Client: What is the starting design, and how does it sit on its target?

Consultant: It is a 93-residue minibinder against a DUF1737 domain-containing protein from Gibbsiella quercinecans.

Target: MKAYRYITGPDDAEFCQRITKLLNNGWEIAGPATLTFDTERKRVICGQPITKEISSLEYTDDVDLNAI

Starting binder: GPSGEEVPPEELVERIKILSDFLVEVAKQVPFESPEEVEENAANNARVFTQAAKELPPEAAAKIYALIEKFRAEHAEIAKEVEARVKAAGGGG

Predicted structure:
């Protein structure tokens, strides 16, 4: 089974580091990033789709996608 | 979350530099199905960086435009790699 996440964050190093940590934990890039510009806060907002292959033994109805 | 603080122009330039470099590395991993999809993605992101440049003084905006040129050139290289990959998979030779 594939799990899907869409990780959002502003244009800062923490966002890039968060994506990198997920990629190092078995997540894969599922598609291109989507950007918008927040004119009020003068920053770019990024969303990055990612997927992870999960065995049936790891999945339950209450799986915390932030923990897998 | 919103801080309410103004971002100095050079800080936005630096953030966009870091983000654009990161997004190029991400694009190398995207399962693009065509070179046109790569270029469209780059163009969409470049429009957002252009929106950011419009909020900046001319000197800082010029740095963003240079980053956009680099970003699009790097996506053109990715588009060539995707085209080769798709051709090899579809052509059977």

Two binder helices and their connecting loop cover a largely hydrophobic surface. Helix 1 reaches target D11, C16, I19 and I29, the loop meets target P32, and helix 2 lies along target L35, F37 and V44. All structures and binding outcomes here are computed, not measured.

Client: The starting design is our reference, then. What does P2F+F22Y+N41T do?

Consultant: It is computed to be strongly unfavorable. Binder Y22 keeps target C16 and I19, adds F15 and hydrogen-bonds to Q48, but binder L12 loses target F37 and binder F49 loses target V44. Position 2 stays free, and T41 still meets target P32.

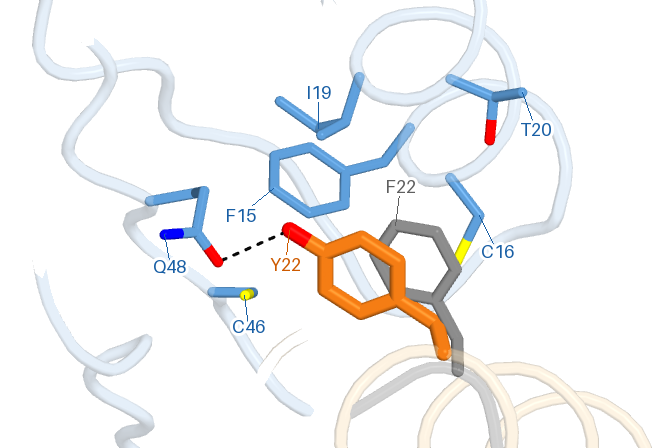
F22Y near target F15, C16, I19 and Q48, with the old side chain gray, the new one orange and target residues blue. Dashes in these pictures mark polar contacts in a single prediction; the discussion ignores those that don't recur across predictions.

Client: And F49W+E55W?

Consultant: This variant is computed to be unfavorable. W55 adds target K42 to its F37 contact, but target V44 loses binder residues 16, 19 and 49. The larger ring at 49 may pry the helices away.

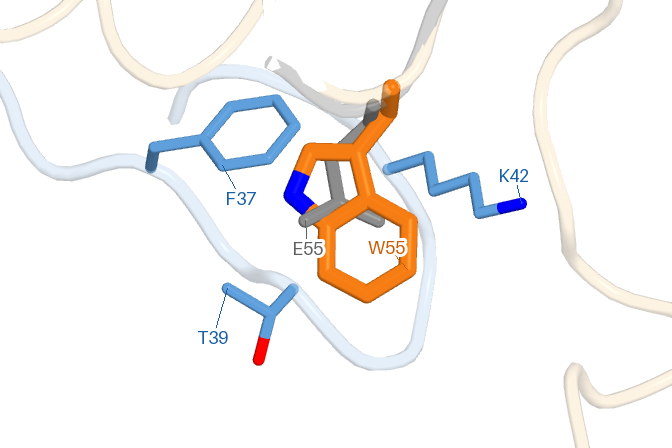
E55W beside target F37, T39 and K42.

Client: How about V30A+N41K?

Consultant: The computed effect is unfavorable. Valine spans target I29, G31 and P32, whereas alanine reaches only G31, probably leaving the loop less well seated. K41 retains target P32.

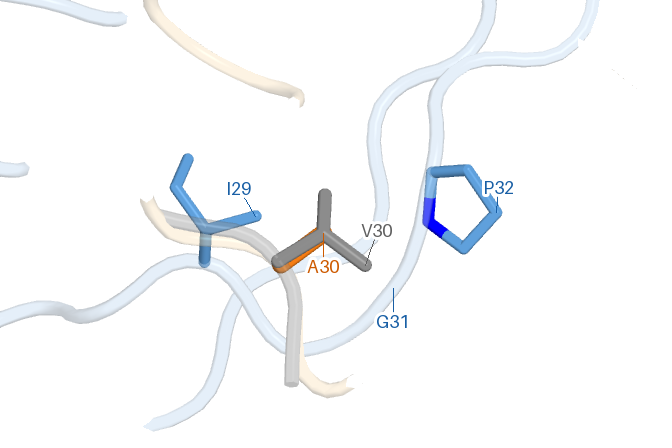
V30A with target I29, G31 and P32.

Client: What happens with V26S+Q29R?

Consultant: The pair is computed to be unfavorable. Binder residue 29 still touches target I29, but S26 trades that contact for a hydrogen bond to target Q48, perhaps poor compensation for lost hydrophobic burial.

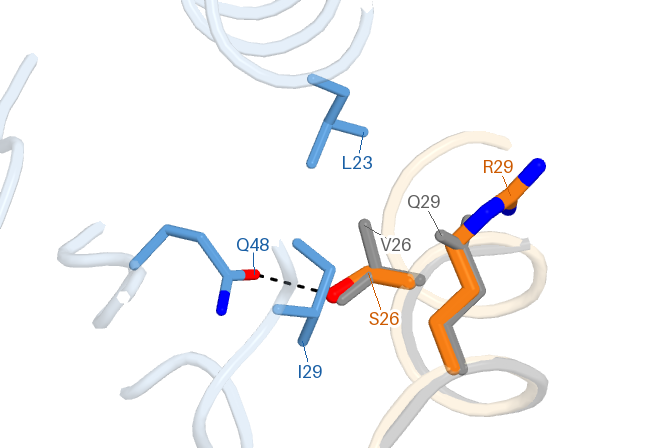
V26S+Q29R near target L23, I29 and Q48.

Client: F22Y+Q51K?

Consultant: Strongly unfavorable, as computed. K51 keeps the contact with target F37. Y22 again bonds to target Q48 while binder F49 loses target V44, so the hydroxyl may disturb the fit.

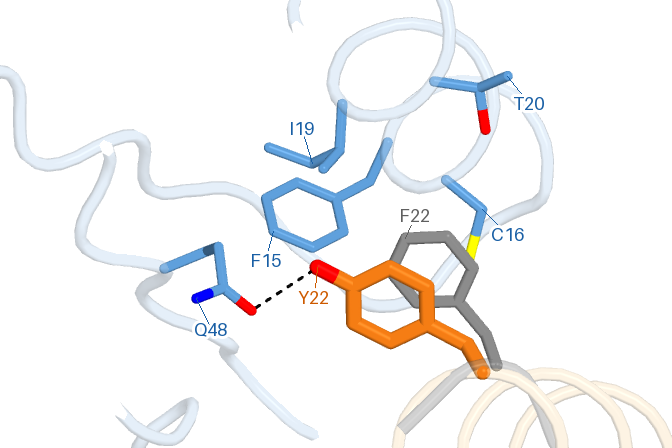
F22Y among target F15, C16, I19, T20 and Q48.

Client: What about F22Q+A52P?

Consultant: That is computed to be highly unfavorable, and no reliable binding arrangement emerges. Glutamine replaces the ring against target C16 and I19, and proline may distort helix 2 beside target F37. Either could be responsible.

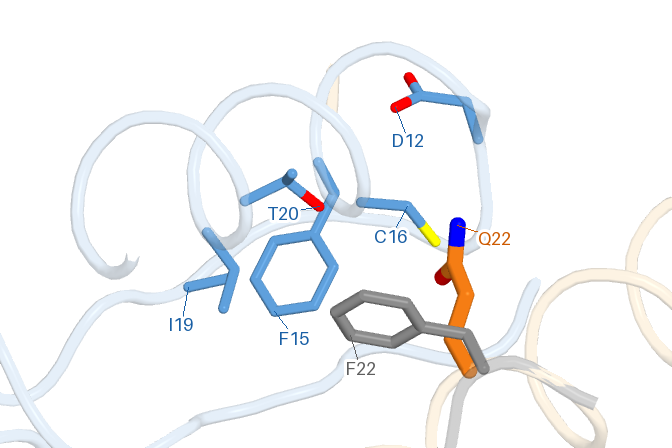
F22Q, overlaid on the reference pose, near target C16 and I19.

Client: How does P31N+F32S fare?

Consultant: It is computed to be very unfavorable. The binder shifts, and its loop lets go of target A30 and P32. Small polar residues presumably cannot replace proline's rigidity and phenylalanine's broad face.

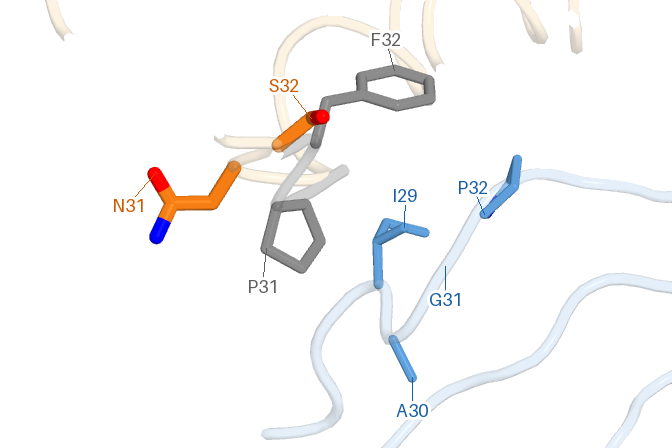
P31N+F32S beside target A30 and P32.

Client: And F22Y+Q29L+F49V?

Consultant: Together they are computed to be strongly unfavorable. Y22 repeats its bond to target Q48, and L29 keeps target I29. But V49 gives up target V44 and only grazes L35, suggesting an underfilled core, even as binder E55 gains a salt bridge to target K42.

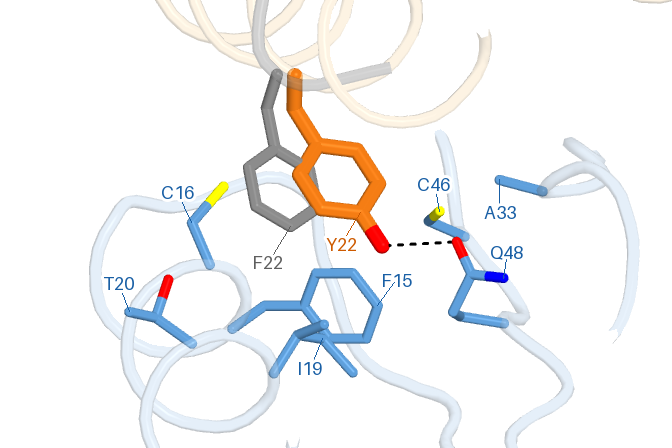
F22Y near target F15, C16, I19, A33 and Q48.

Client: What does L12I+F32M give?

Consultant: A very unfavorable computed result. The original side chains touch target F37 and P32, respectively, but the variant's placement is too uncertain to interpret new contacts.

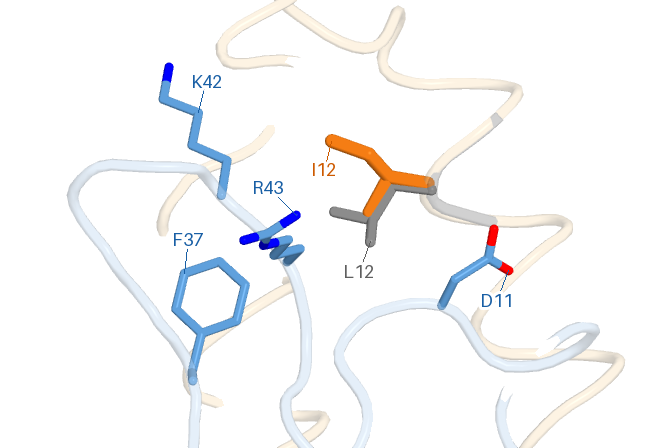
L12I near target D11, F37, K42 and R43.

Client: And L12F+N41M?

Consultant: This is computed to be unfavorable. F12 leaves target F37 and merely brushes D11, K42 and R43, while M41 keeps target P32. Binder R15 loses its salt bridge to target D11, and binder E55 gains one to target K42. These changes offer no clear cause.

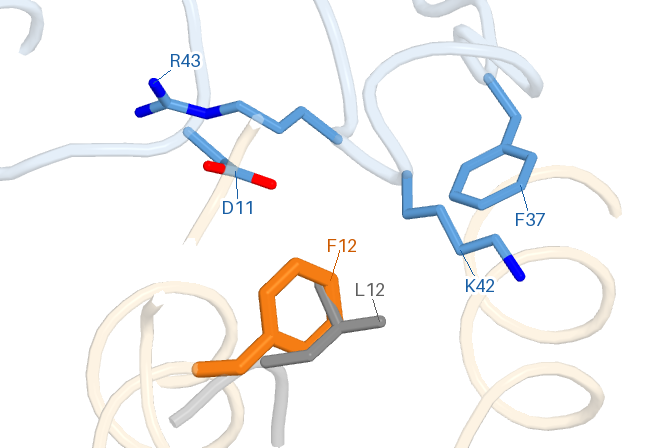
L12F with target D11, F37, K42 and R43.

Client: How about N45T+A52I+R85K?

Consultant: The combination is computed to be highly unfavorable. T45 nearly loses target L35, and position 85 stays off the interface. I52 reaches target V44 as well as F37, yet binder L12, I16 and L19 lose contacts, as though the added bulk displaces helix 1.

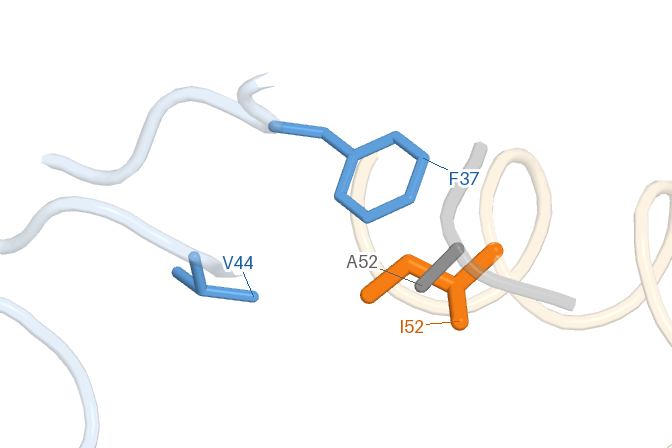
A52I beside target F37 and V44.

Client: P2S+R15D+F22T?

Consultant: Those mutations are computed to be strongly unfavorable. D15 turns a salt bridge with target D11 into likely repulsion, and T22 keeps target C16 but loses I19. Position 2 remains free.

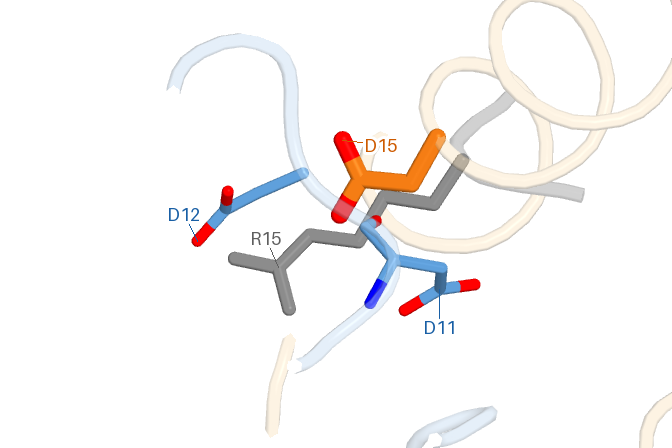
R15D near target D11 and D12.

Client: What about I18L+E55F?

Consultant: It is computed to be favorable and becomes the reference. Where isoleucine only skims target C16, L18 rests against both A13 and C16. F55 extends the contact with target F37 to T39 and K42. Both plausibly bury more nonpolar surface, so neither gets sole credit.

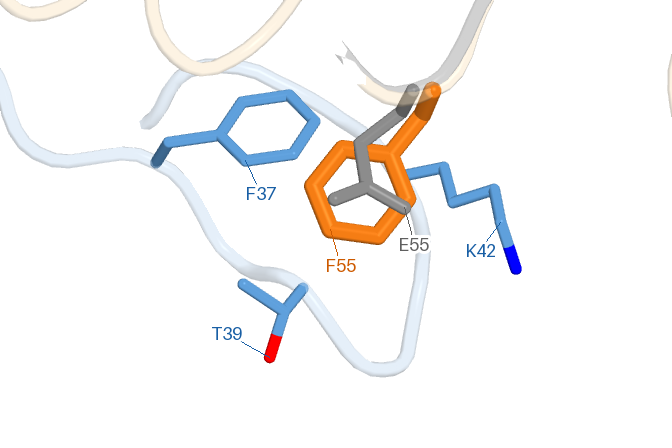
E55F with target F37, T39 and K42.

Client: From there, A52V+F55E?

Consultant: The computed outcome is very unfavorable. E55 forms a salt bridge with target K42 but loses T39. V52 still meets target F37, yet binder L12, I16 and L18 lose contacts, again suggesting crowding at 52.

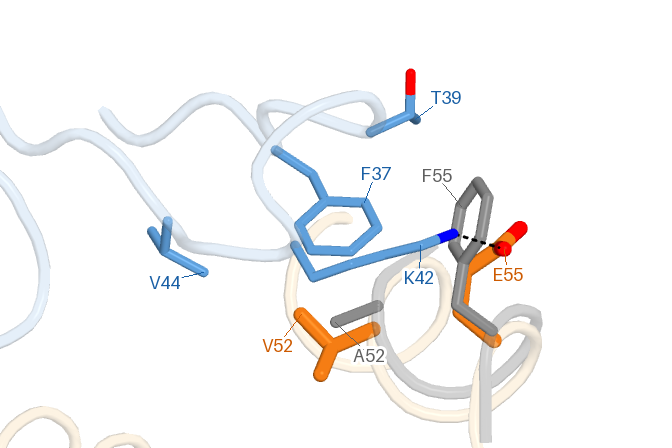
A52V+F55E near target F37, T39, K42 and V44.

Client: And L12I+A60V?

Consultant: This one is computed to be favorable, making it the new reference, although the contacts do not explain why. I12 leaves target F37 and just brushes K42, V60 has no stable target contact, and binder R15 loses its salt bridge to target D11. In hindsight, F32M looks the likelier problem in L12I+F32M.

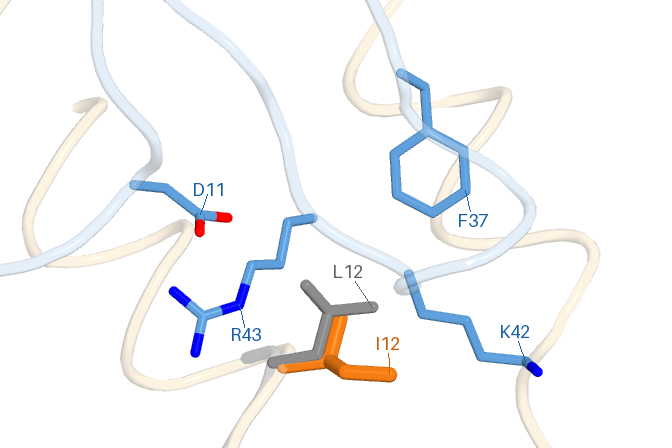
L12I beside target D11, F37, K42 and R43.

Client: What does E5D+F32Y+N41W do?

Consultant: It is computed to be favorable, and all three mutations join the reference. The previously free position 5 now forms a salt bridge with target K42. Y32 keeps target P32, while W41 extends from P32 to T34. Binder G4 and N45 also gain hydrogen bonds to the backbone of target E40 and A33, respectively. The gain may reflect anchoring at both ends of the site.

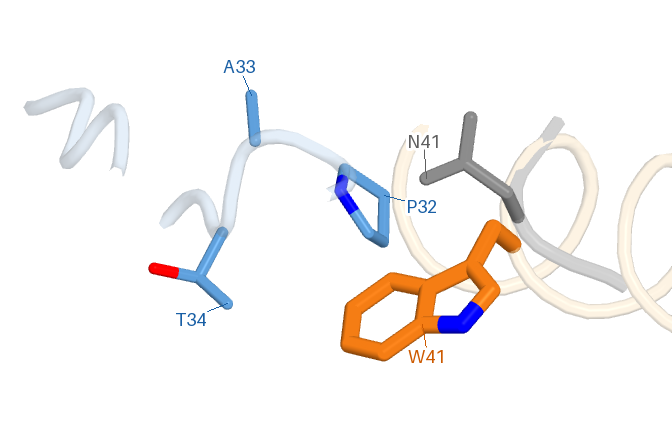
N41W with target P32, A33 and T34.

Client: How about A52G+F55L?

Consultant: That is computed to be strongly unfavorable. G52 scarcely reaches target F37 and may loosen the helix, while L55 keeps F37 but loses T39 and K42. Binder G4 and D5 also lose their links to the target.

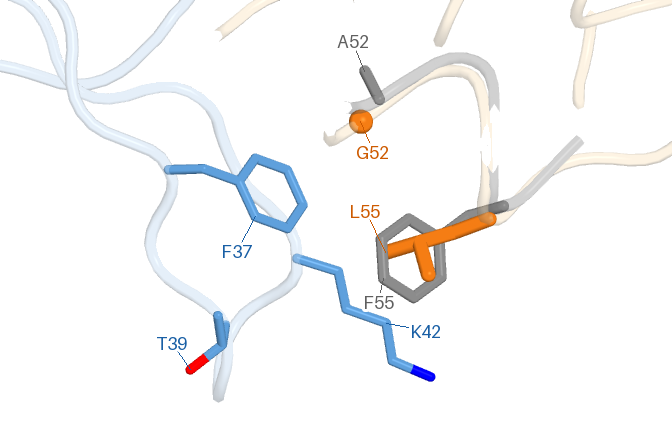
A52G+F55L near target F37, T39 and K42.

Client: Which design comes out best?

Consultant: The one carrying E5D+L12I+I18L+F32Y+N41W+E55F+A60V. It is predicted to bind far better than the start, with a confidently modelled interface.

Final binder: GPSGDEVPPEEIVERIKLLSDFLVEVAKQVPYESPEEVEEWAANNARVFTQAAKFLPPEVAAKIYALIEKFRAEHAEIAKEVEARVKAAGGGG

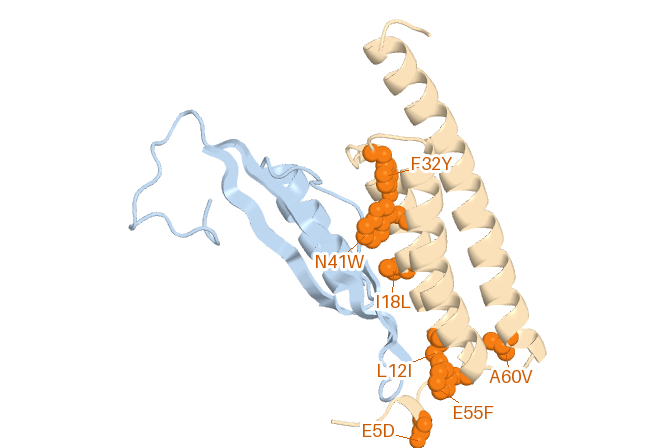
The final complex, with the target pale blue, the binder pale orange and side chains that differ from the start as orange spheres.

Client: So what does this target want from a binder?

Consultant: The predictions favor broad, closely fitted hydrophobic coverage, though the mutations come in groups, so each preference is an inference. At the center, binder I16, L19, L23, V48 and F49 cover target L35 and V44. Binder L18 and F22 suit the target helix around C16, while V26, V30 and P31 follow the target loop beginning at I29. Aromatic rings at binder 32 and 41 suit target P32, and alanine at 52 with phenylalanine at 55 suits target F37. At the rim, the models favor aspartate at binder 5 facing target K42.

They disfavor acid at binder 15 near target D11, hydroxyl-bearing or polar replacements at 22, small polar residues at 26, 31 and 32, and resizing 49 or 52. A new hydrogen bond or salt bridge does not appear to make up for lost hydrophobic packing.